A nanobody against a streptococcal protein tyrosine phosphatase

The surface this nanobody covers on the Streptococcus protein tyrosine phosphatase is mostly helical. A stretch rich in phenylalanine and a helix bearing several leucines form a hydrophobic patch, with polar and charged residues around its rim. Every structure and effect described here rests on a computed assessment of the interface rather than on measurement.

The target sequence is MNNLTLLKEYNFRDLGNHLTQTGQKIKPKTLFRSSKLFGISKIDVDLLQSYGITKVIDFRSANEIKKAPDPDIKNIKNIVIPIFYNDDSELTEFPIEFFNKSDAGFQHMIKTYDQMINQKQSKLGYKKFFRLLLSHPKDESLLFHCSMGKDRTGIASLFLLYILGVDMNDIFHDYLLSNKYLINVRKENIEYVNNHSGNVILMHNLLSLSSAKEEYINRVLNVLDKEYGGILRYINTELGISSQEIEELKDRYLF

The starting nanobody is QVKLEESGGGLVQAGGSLRLSCAASGRTLIIYAVGWFRQTPGKERELVAAIDSSNGRTHYADSVKGRFTISRDNAKSTVYLQMNSLKPEDTAVYYCAALSLDLASLYWGPGTQVTVSS

A model of the two together, with the target as the first chain:
């Protein structure tokens, strides 16, 4: 394959130029999101450095990192902020039902999105993420990621874009962009389903696991509304981000 | 980068036994479950047996219950299918498949032929 392509294979994108509801924009080449960086090329490493990235925030568990570590990159500090514990009963448990129940993948993802909002570890992780954003040098850039850059990273982006004043429809659109950026993973799974070359139930479950779905992000918004009094109240009370700190984030990351 | 390889297939007389092995090699992945599938020409792959990597829970198709046993050896990164009391209807290509939830990916072996003669 061509040696370019952090953008195409790693769900990599710049959050810059999102328009806020007050007419400001997120600074380009400042905040990036992606999948895990395991296996990136030397050219991709050079690209990350050329953007001025000095911190990589890794939302993965210790087990995930051990099995697929990010590369050690000169002048880039890797910071691990796990959103989930290494708990087999919660995150690594594999129900046999993925082989024999067609909605097992969907239900697994719904539970995972509930946990990202409700679990103490997840709240602590997202709180630490914003602490880092508040202290990151203003002239440097930052990349944050999880395994596929879709779910844990997608929820971090939901909070970040909301705090910065981006309209909710645009936040949904950004969340769903993972389907485009992960197309090679999803295409392979779709091909198996369409050709009936494997077990159809298992292939449908893999599509649920590999897709960003409106049902997943809507589940999060519903939990925030019903159980926490709305996303702003959750940000204030559960993530501990004050109104003054919200304004500081806007000052740092908008232009 | 992950490679699965089945072994232990072959020709056996009805009533006989075979033990299939599925060995994983290459890059370490978090493997959440392993399943054995079989396929006869013109049909889709059917699940024969599966084992959950975390708690060892197993599942069997009705057609093989009591005759087949799935097991694992985590130290060897290998999953086994012990097939006893084989019938001509068990003749198929047997595939192992490993599911990795962290990549939302399924890995297949190339398959091994099992032929049960009457």
């Amino acid at each position: 394959m061509n040696n370019l392509t952090l953008l195409k294979e790693y769900n990599f994108r710049d959050l810059g130029n999102h328009l806020t509801q007050t007419g400001q924009k997120i600074k380009p080449k400042t905040l990036f999101r992606s999948s895990k960086l395991f296996g990136i090329s030397k050219i991709d490493v050079d690209l990350l450095q050329s953007y001025g990235i000095t911190k990589v925030i890794d939302f993965r568990s210790a087990n995930e990192i051990k099995k697929a570590p990010d590369p050690d990159i000169k002048n880039i500090k890797n910071i691990v902020i796990p959103i989930f514990y290494n708990d087999d009963s919660e995150l690594t448990e594999f129900p046999i039902e993925f082989f024999n129940k067609s909605d097992a993948g969907f239900q697994h993802m719904i539970k995972t999105y509930d946990q990202m909002i409700n679990q103490k570890q997840s709240k602590l992780g997202y709180k630490k993420f914003f602490r880092l954003l508040l202290s990151h040098p203003k002239d440097e850039s930052l990349l944050f990621h999880c395994s596929m850059g879709k779910d844990r990273t997608g929820i971090a982006s939901l909070f970040l874009l909301y705090i910065l004043g981006v309209d909710m429809n645009d936040i949904f659109h950004d969340y769903l962009l993972s389907n485009k950026y992960l197309i090679n993973v999803r295409k392979e799974n779709i091909e198996y389903v369409n050709n009936h070359s494997g077990n159809v139930i298992l292939m449908h479950n893999l599509l649920s696991l590999s897709s960003a779905k409106e049902e997943y992000i809507n589940r999060v918004l519903n939990v925030l509304d019903k159980e926490y009094g709305g996303i702003l109240r959750y940000i204030n009370t559960e993530l501990g981000i004050s109104s003054q700190e919200i304004e500081e984030l806007k000052d740092r990351y908008l232009f | 980068q992950v490679k699965l390889e089945e072994s232990g297939g072959g020709l056996v007389q009805a009533g006989g036994s075979l033990r299939l092995s599925c060995a994983a090699s290459g890059r370490t992945l978090i493997i959440y479950a392993v399943g054995w599938f079989r396929q006869t020409p013109g049909k889709e792959r059917e699940l024969v047996a599966a084992i959950d990597s975390s708690n060892g829970r197993t599942h069997y198709a009705d057609s093989v219950k009591g005759r087949f046993t799935i097991s694992r050896d985590n130290a060897k990164s290998t999953v086994y299918l012990q097939m006893n009391s084989l019938k001509p209807e068990d003749t198929a290509v047997y595939y192992c498949a490993a599911l990795s939830l962290d990549l939302a990916s399924l890995y297949w072996g190339p398959g091994t032929q099992v032929t049960v003669s009457s």

Residues are numbered sequentially along each chain, not by an antibody scheme. At the start, the binder's CDR3 loop lies across the hydrophobic patch, CDR2 meets target Ile96 and Phe99, and CDR1 reaches toward target Lys67, while framework residues add contacts of their own. Each variant is compared with its parent, the best design up to that point.

The first variant makes two replacements in CDR3, Ser105 to Phe and Leu106 to Met. The serine only grazes target Leu206, while the leucine rests against target Leu202 and Leu206. The pair is predicted to be deleterious and is dropped. No reliable pose emerges, so there are no new contacts to inspect. The ring may be too bulky, or methionine may fit less snugly than leucine, but the two effects cannot be separated.

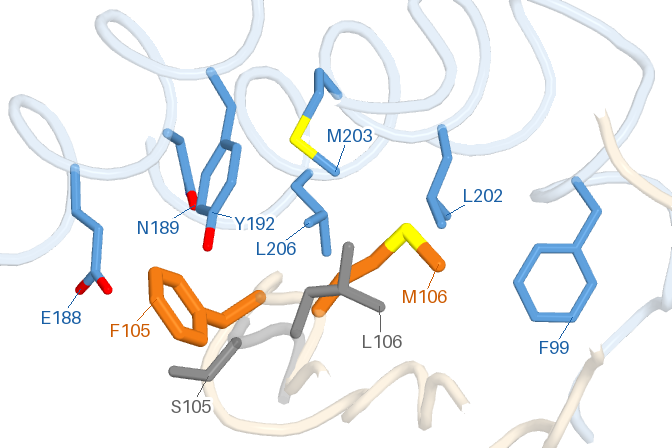
Ser105 to Phe and Leu106 to Met are overlaid on the parent's pose near target Leu202 and Leu206, with old side chains gray, new ones orange and target residues blue. In every panel, a dashed line is a polar contact in that particular model; the text goes by what most predictions agree on, which may be fewer bonds.

In CDR2, Ala50 to Ile enlarges a side chain that sits against target Ile96 and Phe99. This variant ranks lower than the parent, and its placement on the target is uncertain. Isoleucine suits such neighbors chemically, so the likelier difficulty is a space that admits a methyl group and little more.

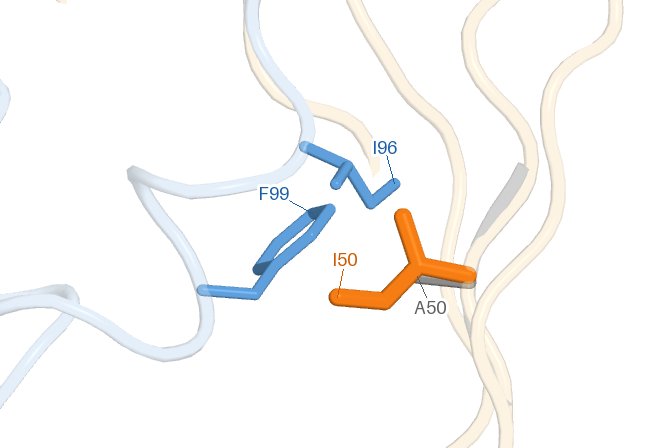
Ala50 to Ile is overlaid on the parent's pose beside target Ile96 and Phe99.

Ala33 to Val in CDR1 comes together with His59 to Gln in CDR2. In the parent, the alanine touches target Phe99 and the histidine lies against target Ile96. Computed binding goes down, and neither replacement is kept. Valine could crowd the phenylalanine, or glutamine could cover the isoleucine less well than a flat ring does, but with two changes and no dependable pose, neither can be singled out.

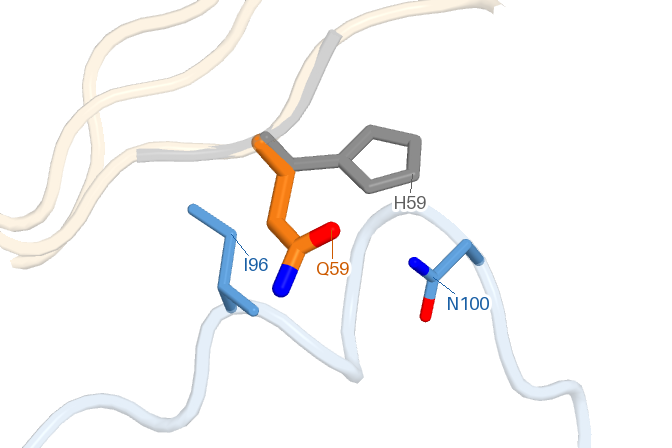
His59 to Gln is overlaid on the parent's pose with target Ile96 and Asn100.

Leu99 to Gly removes a CDR3 side chain that nestles among target Phe94, Phe98 and Leu206. The replacement is predicted to diminish binding, and the complex has no well-defined arrangement. Glycine presumably leaves those hydrophobic groups uncovered and may also loosen the loop.

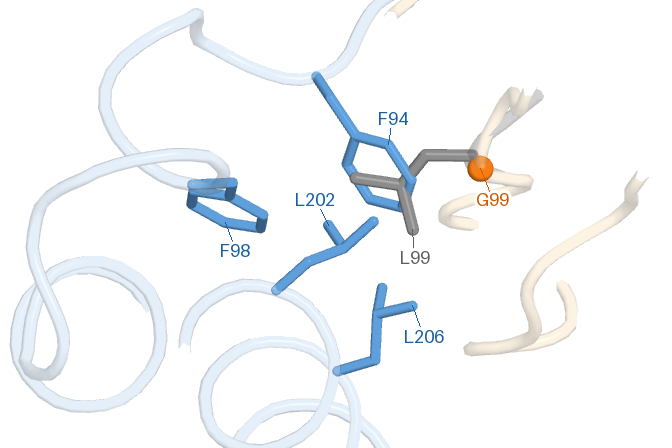
Leu99 to Gly is shown with target Phe94, Phe98 and Leu206.

Leu99 to His puts an imidazole ring in place of the same leucine, facing the same three target residues. This ranks lower too, again without a trustworthy pose, and the starting design remains the parent. Histidine supplies bulk, but its polar nitrogens are costly to bury without partners. Together, the two replacements suggest that this position needs both volume and nonpolar character.

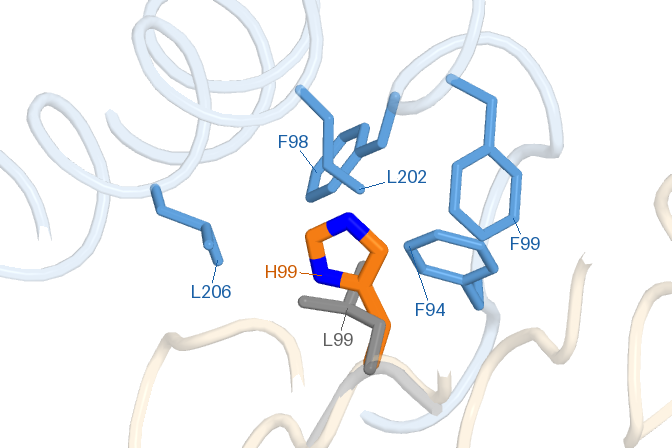
Leu99 to His is overlaid on the parent's pose among target Phe94, Phe98, Phe99 and Leu206.

Out on CDR1, Thr28 to Asp changes a residue that leans on target Lys67. It is predicted to be beneficial, and this variant becomes the parent. The aspartate stays against the lysine, where a negative charge is plausibly welcome, although no salt bridge is modelled. In the binder's framework, Phe37 trades target Asn199 for Leu202, Arg45 gains a backbone hydrogen bond to target Asn199, and Leu47 reaches target Asn100. Meanwhile binder Arg27 leaves target Phe38, and binder Arg57 loses its salt bridge with target Glu97, so the effect may not be purely local.

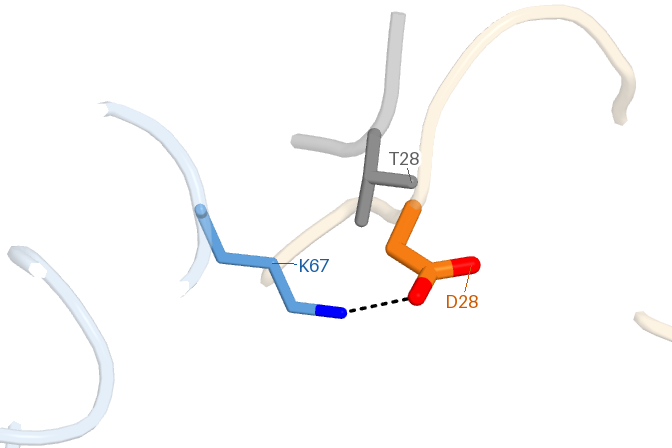
Thr28 to Asp is shown next to target Lys67.

Asp52 to Asn takes the charge off a CDR2 residue lying against target Pro95 and Ile96. Computed binding falls steeply, and the parent is retained. The asparagine forms a hydrogen bond to the backbone of target Phe94, but the nanobody shifts. Binder Ala33 comes away from target Pro95, binder Leu101 leaves target Phe98, and the bond from binder Arg45 to target Asn199 disappears. In this parent, the new bond seems to come at the expense of the wider fit.

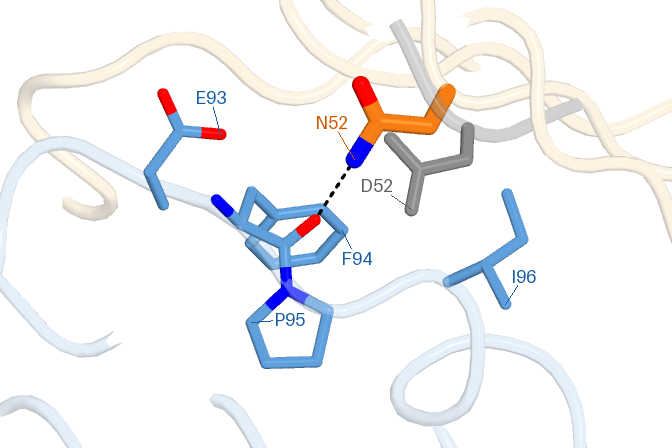
Asp52 to Asn is shown with target Phe94, Pro95 and Ile96.

Back in CDR3, Ala104 to Leu extends a residue that contacts target Leu209 and Ser210 and makes a backbone hydrogen bond to target Asn189. The variant ranks lower. Leucine preserves those interactions and adds target Met148, and binder Trp108 gains a hydrogen bond to target Tyr192. However, binder Phe37 slips from target Leu202 back to Asn199, binder Arg45 loses its bond to that asparagine, and binder Leu101 parts from target Thr92. The added bulk probably alters how the rest of the nanobody is seated.

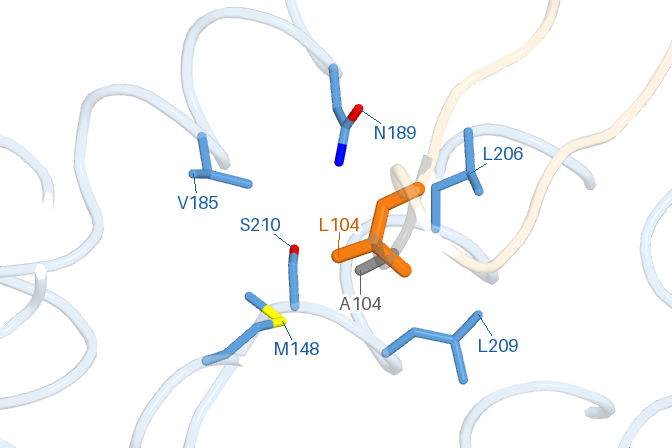
Ala104 to Leu is shown among target Met148, Asn189, Leu209 and Ser210.

Asp102 to Glu adds one methylene to a CDR3 residue that makes a backbone hydrogen bond to target Ser147. The change is predicted to be deleterious. Glutamate forms a salt bridge with target Lys36 in place of that bond, and the pose moves. Some fresh contacts appear, including binder Leu101 with target Leu91, but binder Ala33 and Phe37 lose target Phe99 and Leu202, respectively. Reaching the lysine may pull the binder away from part of the hydrophobic patch.

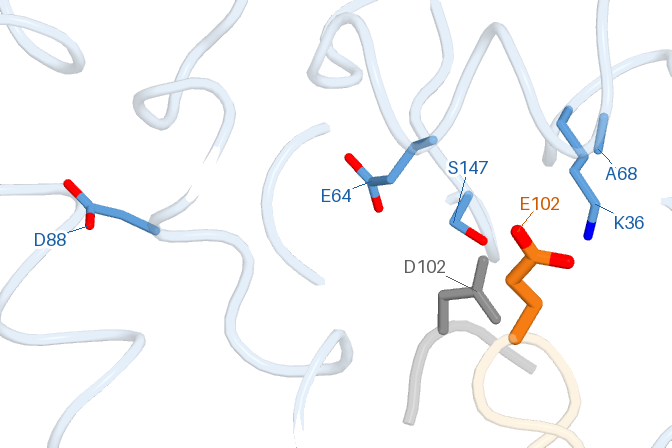
Asp102 to Glu is shown with target Lys36, Glu64 and Ser147.

Arg57 to Lys keeps the positive charge of a CDR2 residue that, in this parent, lies on target Phe94. Predicted binding goes down. The lysine merely brushes target Ile96, and binder Ala50 and Leu99 both lose touch with target Phe99. Charge alone appears insufficient, perhaps because arginine's flat guanidinium group covers an aromatic surface better than an amine can.

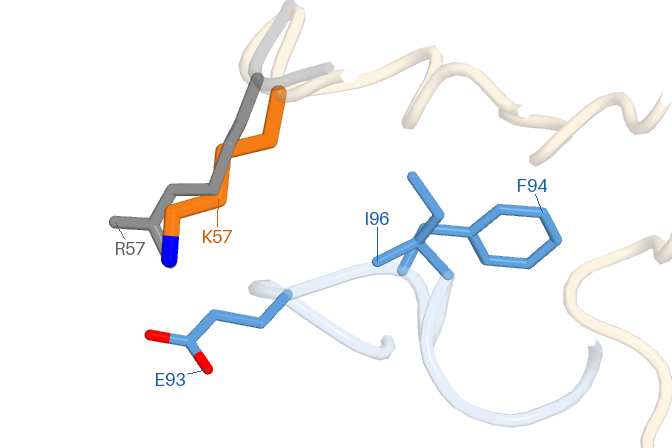
Arg57 to Lys is shown near target Glu93, Phe94 and Ile96.

Ala33 to Trp places the largest side chain where a CDR1 methyl group meets target Pro95 and Phe99. This variant ranks far below the parent, and no convincing pose is found. An indole most likely cannot fit where the two proteins approach so closely. The earlier variant carrying valine here agrees with that reading, though it had a second replacement.

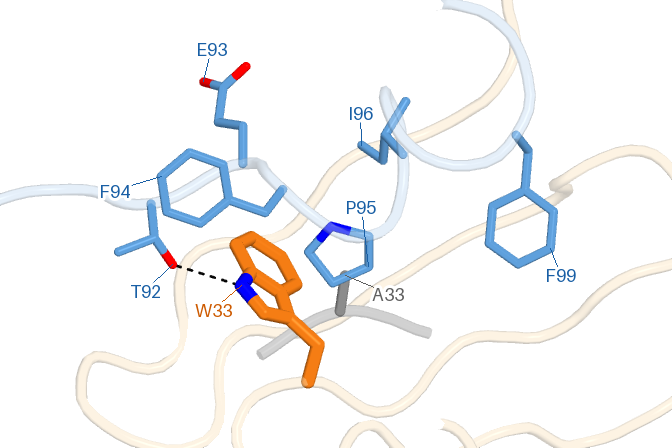
Ala33 to Trp is shown with target Phe94, Pro95, Ile96 and Phe99.

Next door in CDR1, Tyr32 to Asp replaces a ring that makes only glancing contact with target Asp87, Thr92 and Pro95. The replacement is predicted to boost binding and joins Asp28 in the new parent. The aspartate itself just skims target Pro95. Elsewhere, binder Asp102 gains a hydrogen bond to target Ser147 and binder Arg45 settles against target Ser197, while binder Asp52 and His59 let go of target Ile96. Removing a bulky, little-used ring may let other residues seat better, since the aspartate's own contacts do not explain the gain.

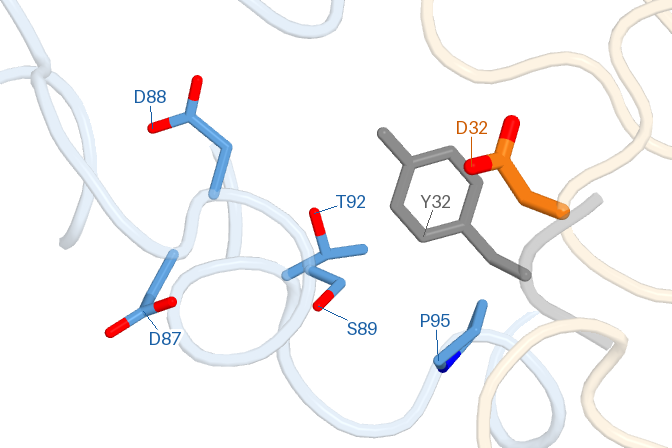
Tyr32 to Asp is shown with target Asp87, Thr92 and Pro95.

Leu29 to Phe alters a CDR1 residue with no consistent contact on the target. It is predicted to be neutral, and the parent stays as it is. The phenylalanine also stays clear of the target, which probably accounts for the result. Target Ile96 simply exchanges one binder neighbor, Ala50, for another, Asp52.

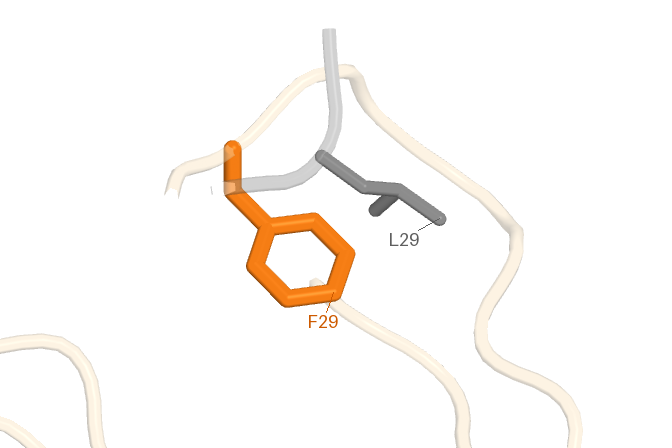
Leu29 to Phe is shown with no target residue near enough to draw.

Arg57 to Ser shortens the CDR2 arginine, which now spans target Phe94 and Ile96. The variant ranks lower and is set aside. Serine scarcely reaches target Ile96, and contacts elsewhere are unchanged. As with lysine, the likely cost is the loss of the broad contact that arginine makes.

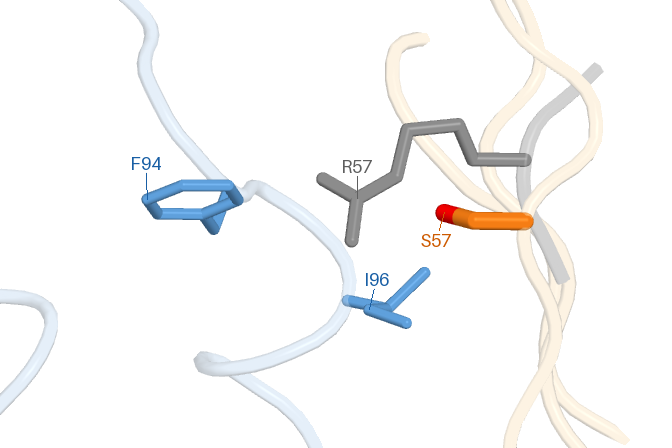
Arg57 to Ser is shown beside target Phe94 and Ile96.

Leu29 to Phe and Asp52 to Asn are then made together. In the parent, the CDR1 leucine has no lasting partner on the target, and the CDR2 aspartate touches target Pro95. Computed binding goes up, and both replacements are carried forward. Binder Phe29 only grazes target Lys67, whereas binder Asn52 lies against target Ile96 and hydrogen bonds to the backbone of target Thr92. Binder His59 returns to target Ile96 and binder Gln39 bonds to the backbone of target His196, although binder Arg27 comes near the like charge of target Lys67.

Asn52 was predicted to be strongly deleterious when the binder still had Tyr32 and Leu29, and its partner then was the backbone of target Phe94. One possibility is that removing the tyrosine opens a route to target Thr92. Phe29, though predicted to be neutral alone, could also help by shaping CDR1, and no variant tests Asn52 alone in the Asp32 background.

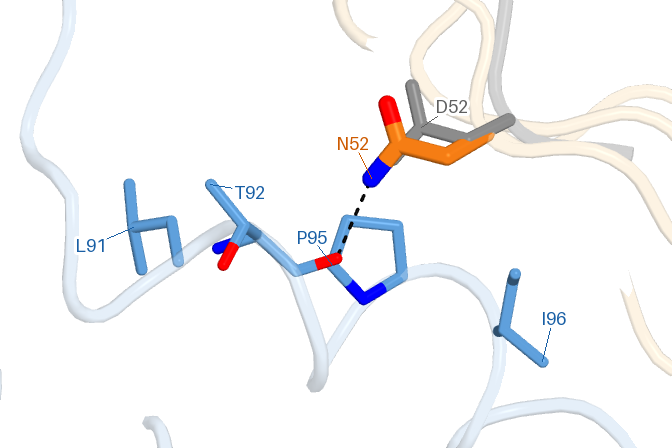
Asp52 to Asn is shown with target Leu91, Thr92, Pro95 and Ile96.

Leu101 to Ile moves the branch point of a CDR3 side chain that contacts target Phe94 and Leu209. This is predicted to diminish binding, so the leucine stays. Isoleucine keeps target Leu209 but exchanges Phe94 for Ser89, Phe98 and His108. Binder Leu106 loses target Phe98, and binder Asp102 ends up near another acid, target Asp88. Branching next to the backbone may reshape the loop enough to disturb its packing and introduce repulsion.

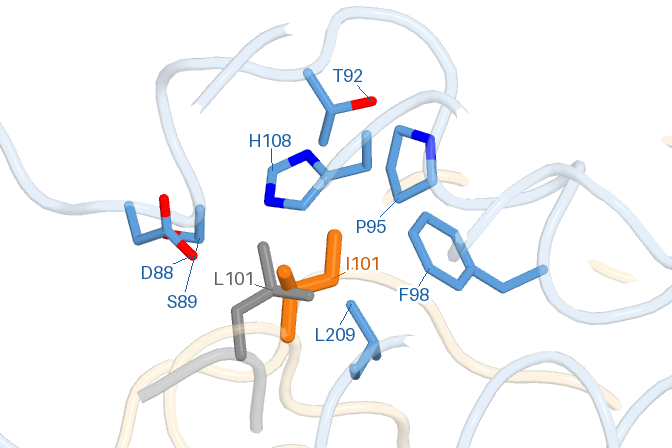
Leu101 to Ile is shown among target Ser89, Phe98, His108 and Leu209.

Ile30 to Leu makes the opposite swap in CDR1, where the isoleucine rests on target Asn63 and Glu64. The variant ranks below the parent. Leucine contacts target Lys67 instead, and binder Arg27 is no longer close to that lysine. Easing this like-charge pairing apparently does not make up for leaving the asparagine and glutamate.

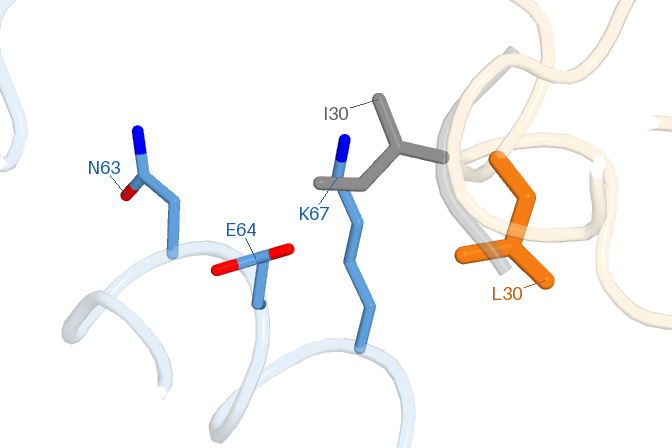
Ile30 to Leu is shown with target Asn63, Glu64 and Lys67.

The best design overall carries Thr28 to Asp, Leu29 to Phe, Tyr32 to Asp and Asp52 to Asn. It ranks far higher than the starting nanobody, and its interface is predicted with confidence.

Its sequence is QVKLEESGGGLVQAGGSLRLSCAASGRDFIIDAVGWFRQTPGKERELVAAINSSNGRTHYADSVKGRFTISRDNAKSTVYLQMNSLKPEDTAVYYCAALSLDLASLYWGPGTQVTVSS

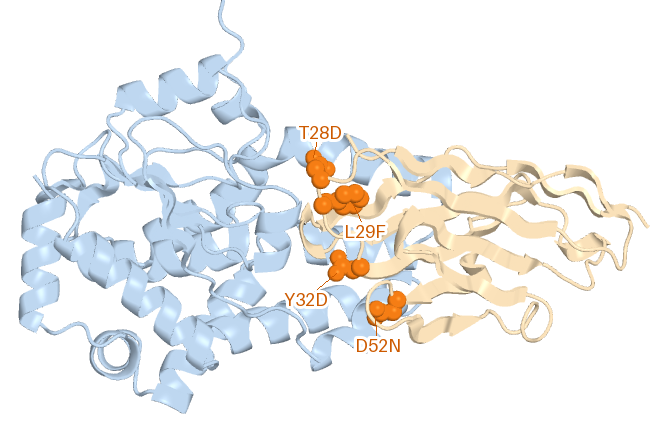
The whole final complex is shown with the target pale blue, the binder pale orange and the side chains that differ from the start as orange spheres.

On this target, the predictions favor a binder that covers the hydrophobic patch with closely fitting nonpolar side chains. Binder Leu99, Leu101 and Leu106 together meet target Phe94, Phe98, Phe99, Leu202 and Leu209. Framework Phe37, Arg45, Leu47 and Trp108 extend the interface, although none of them is varied. Small side chains are preferred at binder positions 33, 50 and 104, along with isoleucine at 30, aspartate at 102 to bond with target Ser147, and arginine at 57, which ends in a salt bridge with target Glu93.

The predicted gains lie in CDR1 and CDR2: an aspartate at binder position 28 beside target Lys67, another in place of the ring at 32, and an asparagine at 52 when accompanied by Asp32 and Phe29. The predictions argue against enlarging the close-packed alanines, stripping binder Leu99 or making it polar, and accepting a new hydrogen bond or salt bridge that costs packing on the hydrophobic patch.